User: The target is an NAD(P)H-binding protein from Rothia.

Target sequence: MNIVVVGASGYAGRHIVEQAHRRGHRVRAVVRDKARAESAGAWGAPSLTNMVDEWAVGDVTDRSWAAGVCEGADAVISALGVTRQKADPWDIDYRANLNFLESARAHNVTRFCYVNAHTC

Starting nanobody, numbered sequentially: QVKLQESGGGLVQPGGSLRLSCASSVPISSLLMMGWYRQAPGKQRELVAGIMISGSIGYADSVKGRFTISRDDAKNTVFLQMNSLTTEDTAVYYCNAVRILRGIPTAYWGQGTQVTVSS

The two are predicted to dock like this:
């Protein structure tokens, strides 16, 4: 499957990318900083080097940029909810998840999982 | 099926305040997102404020500092406190929720409540 992972450079996101990669899925990783994603994460979280098939590097709160991110994907997994930003962290989480729900719907991606939700 | 019921709309003078409520037929702790949208005559529906299951909150730039969204899980209700109202805030306000069930998101909408800011 082609899987979009939002919040891919966070603790949970890095492990999701690793597991999707090991299961033979193609991974589109959504990150703000590719170089940081390709470094080792906190608490033993893996570097994303060699685990990512496509990079979507950008500001997740930018609705126009996010609109195209889910094109050609089969599912979206969002781990945005634990990442802290210098800007309003609450606005980042809500706005970003809404943007990717909209991107998924616009590209006929019917599967969306939020890591911290009991409904995944 | 999630049913959403708005209340608290009405007529208010500029500079005044209103508090909107949205009651949910299901526990709001089970919903990915709840929020408020508004639609003024001749305009597209726009996001006003939202709250995620995680507790994260977002606001439209036009309402930051004036509006506050909050939730009461025990009452299955989300609130929008609207202060320092102007005529530009006149709209029908809609409650919205997104539920993910087996990985599939579905959006639900209330019927709307009218807010009119007029001298």
């Amino acid at each position: 499957m082609n899987i979009v992972v939002v919040g891919a450079s966070g603790y949970a996101g890095r492990h999701i990318v690793e597991q999707a990669h090991r299961r033979g899925h193609r991974v589109r990783a959504v990150v703000r900083d590719k170089a940081r994603a390709e470094s080792a994460g906190a608490w033993g979280a893996p570097s994303l080097t060699n685990m990512v098939d496509e990079w979507a590097v950008g500001d997740v709160t930018d609705r126009s940029w996010a609109a195209g991110v889910c094109e050609g994907a089969d599912a979206v997994i969002s781990a945005l909810g634990v990442t802290r930003q210098k800007a309003d962290p609450w606005d980042i989480d809500y706005r970003a998840n809404l943007n990717f729900l909209e991107s998924a719907r616009a590209h006929n991606v019917t599967r969306f999982c939020y890591v911290n939700a009991h409904t995944c | 099926q999630v049913k959403l019921q708005e209340s608290g709309g009405g007529l208010v003078q500029p500079g005044g305040s209103l508090r909107l409520s949205c009651a949910s037929s299901v526990p709001i702790s089970s919903l990915l997102m709840m929020g408020w949208y508004r639609q003024a005559p001749g305009k597209q529906r726009e996001l006003v404020a939202g709250i995620m299951i995680s507790g994260s909150i977002g606001y439209a730039d036009s309402v930051k500092g004036r509006f506050t969204i909050s939730r009461d899980d025990a009452k299955n209700t989300v609130f929008l406190q609207m202060n320092s109202l102007t005529t530009e805030d006149t709209a029908v306000y809609y409650c919205n929720a997104v539920r993910i069930l087996r990985g599939i998101p579905t959006a639900y909408w209330g019927q709307g409540t009218q807010v009119t800011v007029s001298s």

Advisor: All structures and binding outcomes here are computed predictions, and none has been measured.

User: The first round is G50R+S54R in CDR2. Binder Gly50 grazes target Tyr94, and Ser54 grazes target Tyr114. Does this improve binding?

Advisor: No, predicted binding is far worse, with no reliable pose. Two long, charged side chains may not fit where small ones sat. The starting design remains the reference.

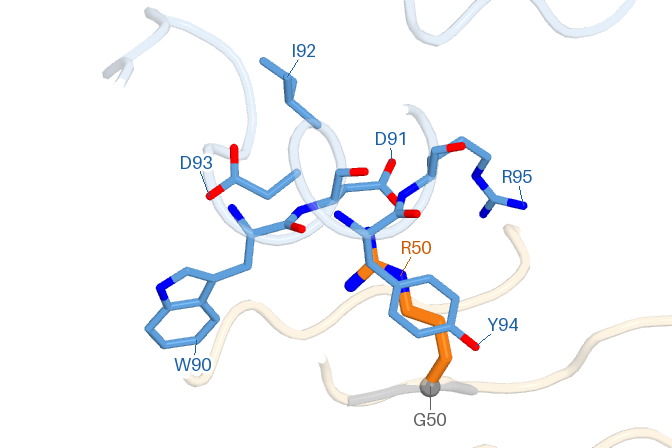
G50R overlaid on the reference pose near target Asp93, Tyr94 and Arg95, with old side chains gray, new ones orange and target residues blue. Throughout, dashed lines are the polar contacts of just the one model drawn; the discussion ignores those that don't recur across predictions.

User: Next is L32F+I104V. In CDR1, Leu32 packs against target Tyr114; in CDR3, Ile104 brushes target Thr110 and Arg111. Is this a stronger or weaker candidate?

Advisor: Stronger, the predictions suggest, and it becomes the reference. Phe32 keeps target Tyr114 and adds Asn97, Leu101 and Phe112, while Val104 just brushes Thr110. The ring plausibly fills a largely hydrophobic patch better, though neither mutation is tried alone.

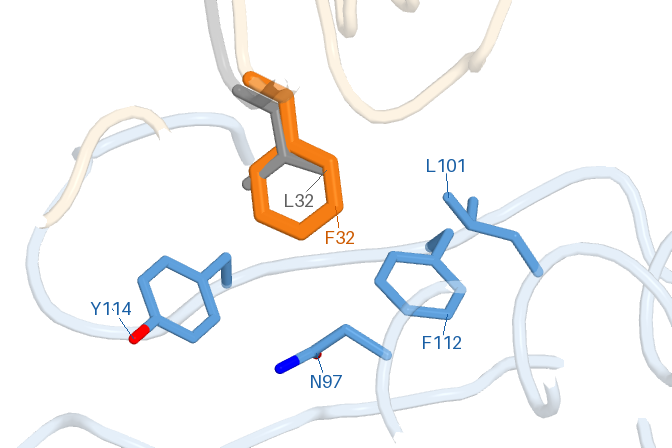
L32F with target Asn97, Leu101, Phe112 and Tyr114.

User: Would you expect G35R+G58D to help engagement? Gly35 in CDR1 has no stable contact, and Gly58 in CDR2 lightly touches target Asp91 and Tyr94.

Advisor: No, it should hinder engagement severely, and the reference stands. No dependable complex emerges. Asp58 might repel target Asp91, or Arg35 might crowd the nanobody's own fold.

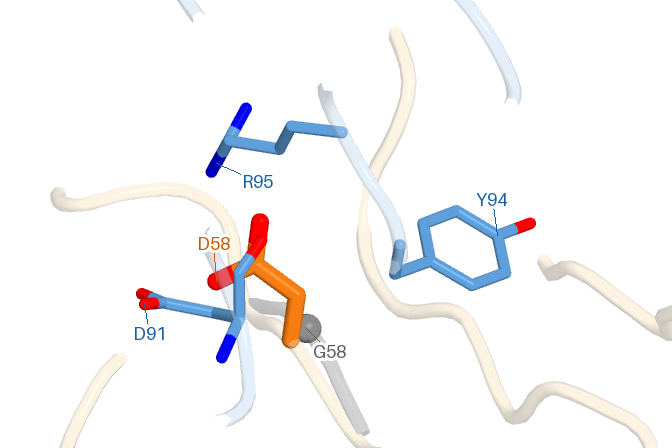
G58D overlaid on the reference pose near target Asp91, Tyr94 and Arg95.

User: Up, down or flat for I53F+S54P? Binder Ile53 rests on target Tyr114 and Ala117, and Ser54 grazes Tyr114.

Advisor: Sharply down in the prediction, so both are dropped. The pose becomes uncertain, perhaps because proline constrains the CDR2 turn or phenylalanine is too bulky there.

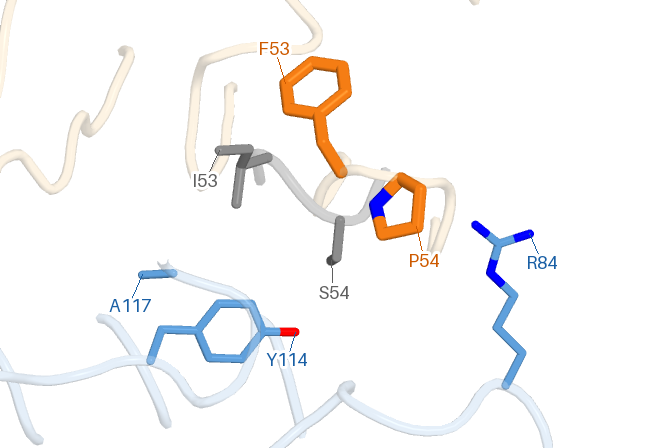
I53F+S54P with target Arg84, Tyr114 and Ala117.

User: I only have budget for improvements. Does Y59R qualify? Tyr59 in CDR2 makes a backbone hydrogen bond with target Arg95.

Advisor: It qualifies; predicted binding goes up, making this the reference. Arg59 keeps that bond, while framework Leu47 loses its packing on target Tyr94. These contacts don't explain the gain.

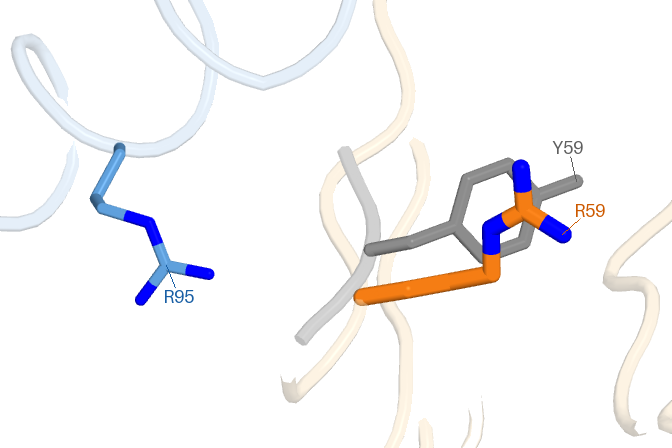
Y59R with target Arg95.

User: Does G50L+G58Q improve binding? Both binder glycines skim target Tyr94, and Gly58 also skims Asp91.

Advisor: No, modelled binding is much worse, and the reference is unchanged. There is no trustworthy pose. Neither new residue is charged, so crowding around target Tyr94 is a reasonable guess.

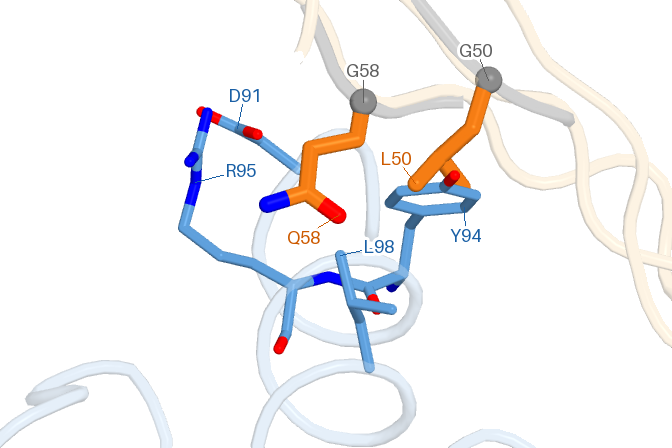
G50L+G58Q overlaid on the reference pose near target Asp91, Tyr94, Arg95 and Leu98.

User: Is S54N+G58A stronger or weaker? Binder Ser54 has only slight contact with target Tyr114, as does Gly58 with Asp91 and Tyr94.

Advisor: Stronger, by prediction, and both join the reference. Asn54 hydrogen-bonds to target Asp93 and the backbone of Gly81, and Ala58 packs against target Tyr94 and Arg95. Binder Met52 trades target Asn97 for Asp93. The amide seems suited to its polar neighbors, and a methyl may fit where larger groups would not, but the credit can't be divided.

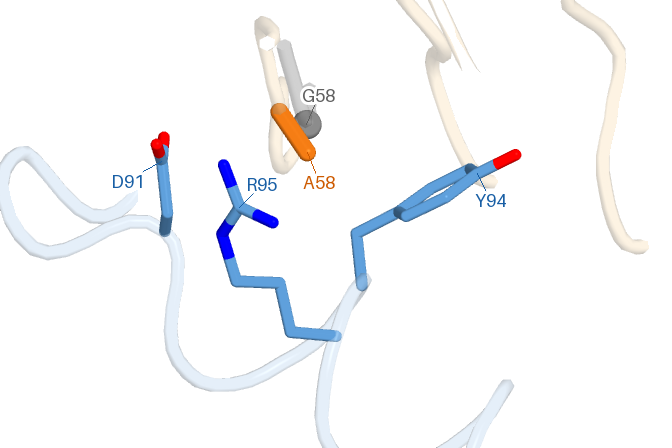
G58A with target Asp91, Tyr94 and Arg95.

User: Would you expect M52E+P105N to help? Binder Met52 lies against target Asp93, Tyr94 and Tyr114, and Pro105 in CDR3 against target Leu101 and Phe112.

Advisor: No, it should hinder engagement greatly, so neither is kept. No convincing pose is found. Both replace nonpolar packing with polar groups, and Glu52 could also repel target Asp93.

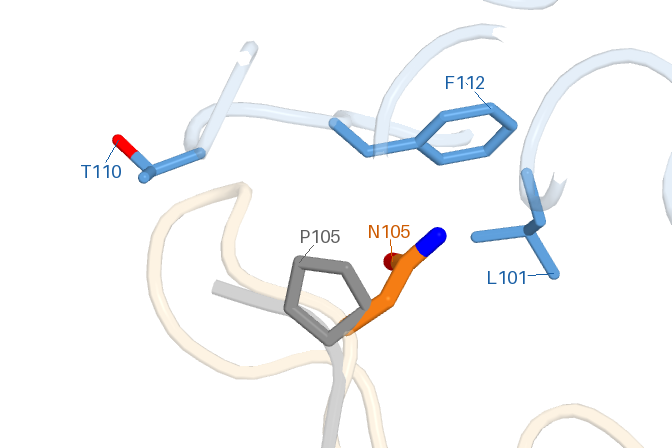
P105N overlaid on the reference pose near target Leu101, Thr110 and Phe112.

User: Up, down or flat for A107E? Ala107 in CDR3 has no lasting contact with the target.

Advisor: Flat, as modelled, so the reference keeps alanine. Glu107 only brushes target Arg105. The charges are complementary, but the contact is probably too marginal to matter.

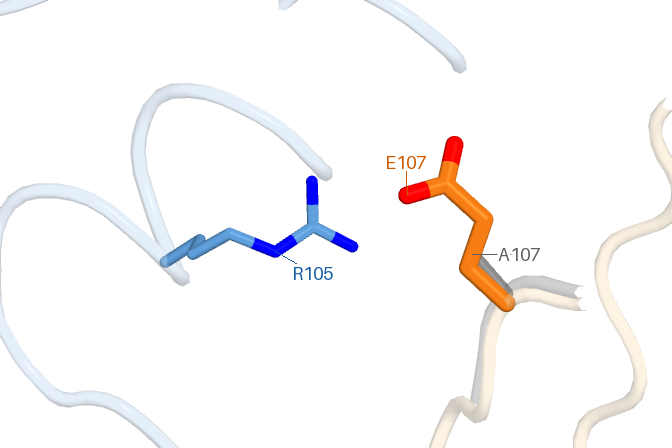
A107E with target Arg105.

User: Does I53E+S56K fit my improvements-only budget? Binder Ile53 packs against target Tyr114, while Ser56 sits against target Asp93 and hydrogen-bonds to the Tyr94 backbone.

Advisor: It doesn't; predicted binding drops steeply, and the reference holds. The pose is unreliable. Lysine might seem a good partner for target Asp93, but it may not fit serine's place, and Glu53 gives up a hydrophobic side chain.

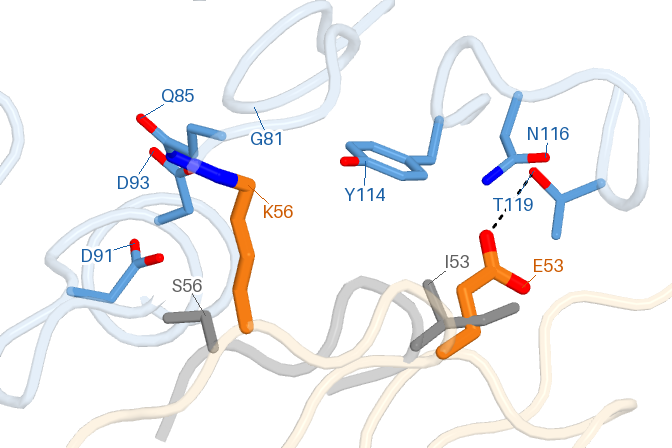
I53E+S56K with target residues including Asp91, Asp93 and Tyr114.

User: Does G50N+M52S improve binding? Binder Gly50 grazes target Tyr94, and Met52 spans target Asp93, Tyr94 and Tyr114.

Advisor: No, it is predicted to be far worse and is discarded. No clear pose forms. Serine is probably too short to bridge the two tyrosines, and Asn50 may crowd the site.

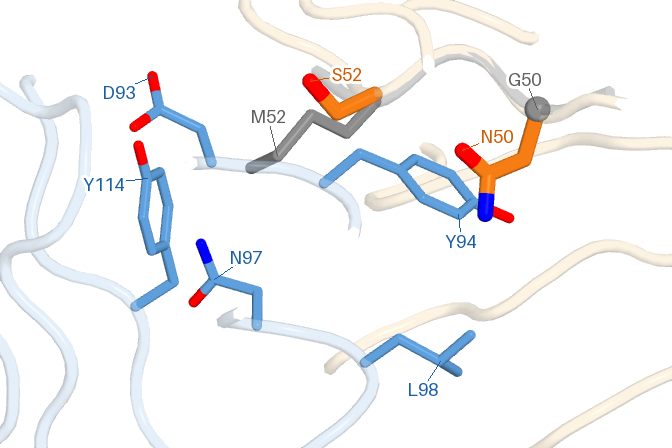
G50N+M52S overlaid on the reference pose near target Asp93, Tyr94, Asn97 and Tyr114.

User: Is M33E+I51W stronger or weaker? Met33 in CDR1 nestles among target Tyr94, Asn97, Leu98 and Leu101, while Ile51 in CDR2 hardly reaches Tyr94.

Advisor: Much weaker, the predictions say, so the reference stays. With the pose unresolved, I can only infer that a charge suits this mostly hydrophobic helix face poorly, or that tryptophan distorts CDR2.

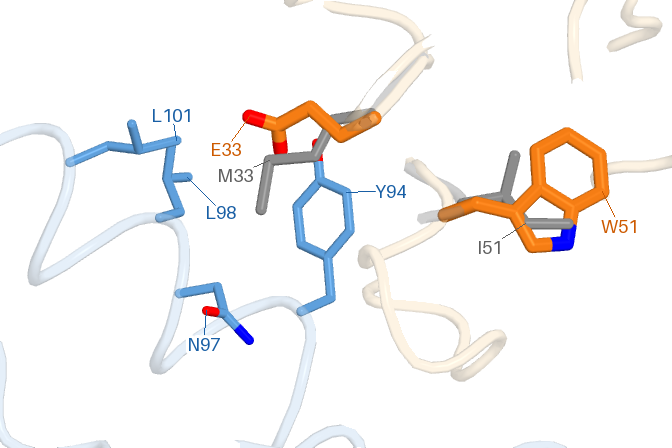
M33E+I51W overlaid on the reference pose near target Tyr94, Asn97, Leu98 and Leu101.

User: Would you expect R59Y+L101V+A107E to help? Binder Arg59 has the backbone hydrogen bond with target Arg95. The binder's Leu101 and Ala107, both in CDR3, make no consistent contact.

Advisor: Yes, it should help, and all three enter the reference. Tyr59 keeps the bond, Val101 makes no consistent contact either, and Glu107 brushes target Arg105. Binder Met52 regains target Asn97. The contacts offer little explanation: A107E alone looked neutral and Y59R looked favorable earlier, so the effect may depend on the combination.

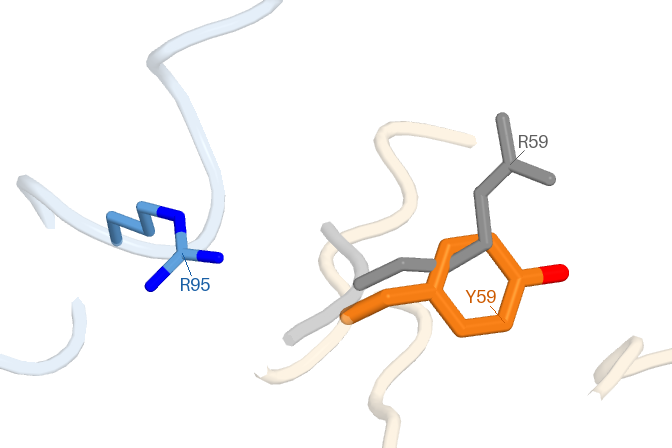
R59Y with target Arg95.

User: Up, down or flat for V104I? Binder Val104 lightly touches target Thr110, Arg111 and Phe112.

Advisor: Flat in the prediction, so valine stays. Ile104 packs against target Thr110 to no evident benefit. This hints that Phe32 supplied the earlier gain from L32F+I104V, although the background has since changed.

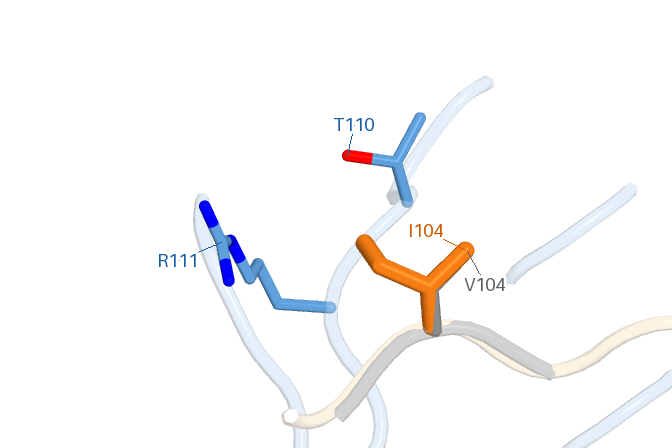
V104I with target Thr110 and Arg111.

User: Does N54M+V98F qualify as an improvement? Binder Asn54 hydrogen-bonds to target Asp93 and the Gly81 backbone, and Val98 in CDR3 grazes target Leu101.

Advisor: It doesn't; predicted binding goes down, and the reference remains. Met54 loses both bonds and only skims target Tyr114 and Asn116. Binder Ser56 also loses its contacts with target Asp93 and Tyr94. Phe98 packs against target Leu98 and Leu101, and Ala58 gains target Asp91, but the added packing apparently cannot replace the polar network.

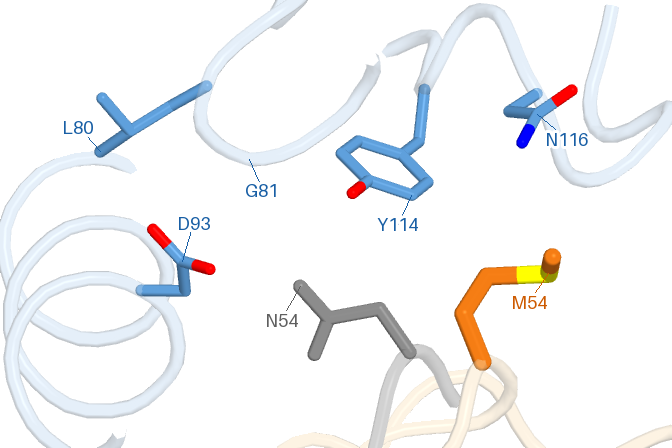
N54M with target Gly81, Asp93, Tyr114 and Asn116.

User: Does G50R+S56A+P105E improve binding? Binder Gly50 grazes target Tyr94. Ser56 packs against target Asp93 and Tyr94 and bonds to the latter's backbone, and Pro105 rests on target Leu101 and Phe112.

Advisor: No, computed binding is far worse, with no credible pose, and none is kept. Arg50 may crowd the site, Ala56 lacks a hydroxyl, and Glu105 brings charge to a hydrophobic patch. Any of these could be responsible.

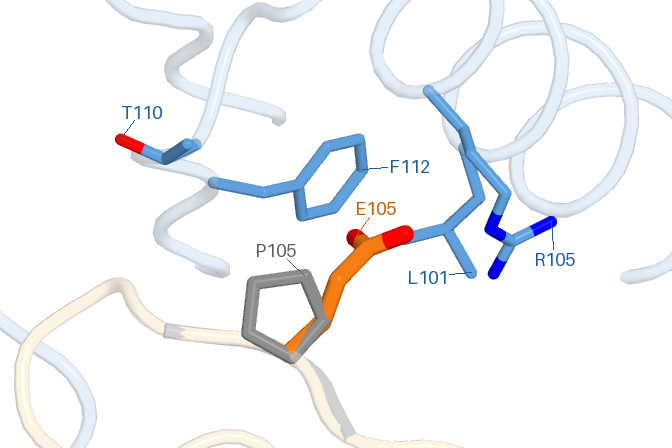
P105E overlaid on the reference pose near target Leu101, Arg105, Thr110 and Phe112.

User: Which design is best overall?

Advisor: The reference formed by R59Y+L101V+A107E. Relative to the start it carries L32F+S54N+G58A+L101V+I104V+A107E, with Tyr59 restored. Its interface is confidently modelled, and its predicted binding is far better.

Final sequence: QVKLQESGGGLVQPGGSLRLSCASSVPISSLFMMGWYRQAPGKQRELVAGIMINGSIAYADSVKGRFTISRDDAKNTVFLQMNSLTTEDTAVYYCNAVRIVRGVPTEYWGQGTQVTVSS

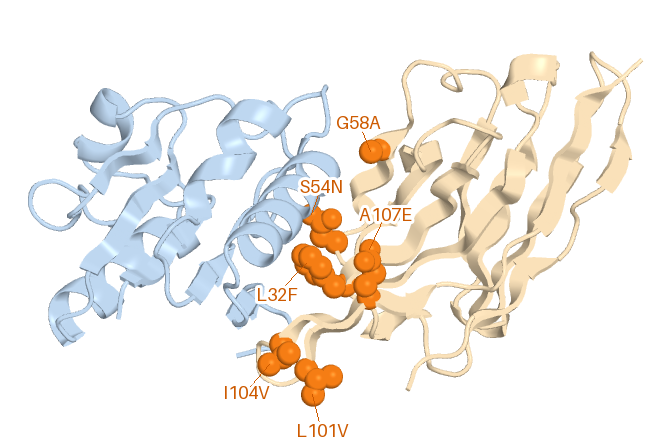
The final complex, with the target pale blue, the binder pale orange and side chains that differ from the start as orange spheres.

User: What does this target want from a binder?

Advisor: The predictions favor nonpolar coverage of target Tyr94, Leu98, Leu101, Phe112 and Tyr114. The binder provides it with an aromatic Phe32, flexible Met33 and Met52, and Leu47, Ile53, Ile100 and Pro105.

They also favor compact polar residues beside that surface: binder Asn54 bonds to target Gly81 and Asp93, and Ser56 to the Tyr94 backbone. Backbone hydrogen bonds link binder Tyr59 to target Arg95, Arg102 to target Arg111, and Gly103 to target Phe112 and Thr119. Small residues seem best near target Tyr94, with glycine at binder position 50 and alanine at 58, while positions 59, 104 and 107 accept some variation.

The predictions argue against bulk at binder positions 50 and 58, charged or polar replacements at 33, 52, 53 and 105, and losing the hydrogen bonds at 54 and 56. Those warnings all come from combined mutations, so each position's share remains uncertain.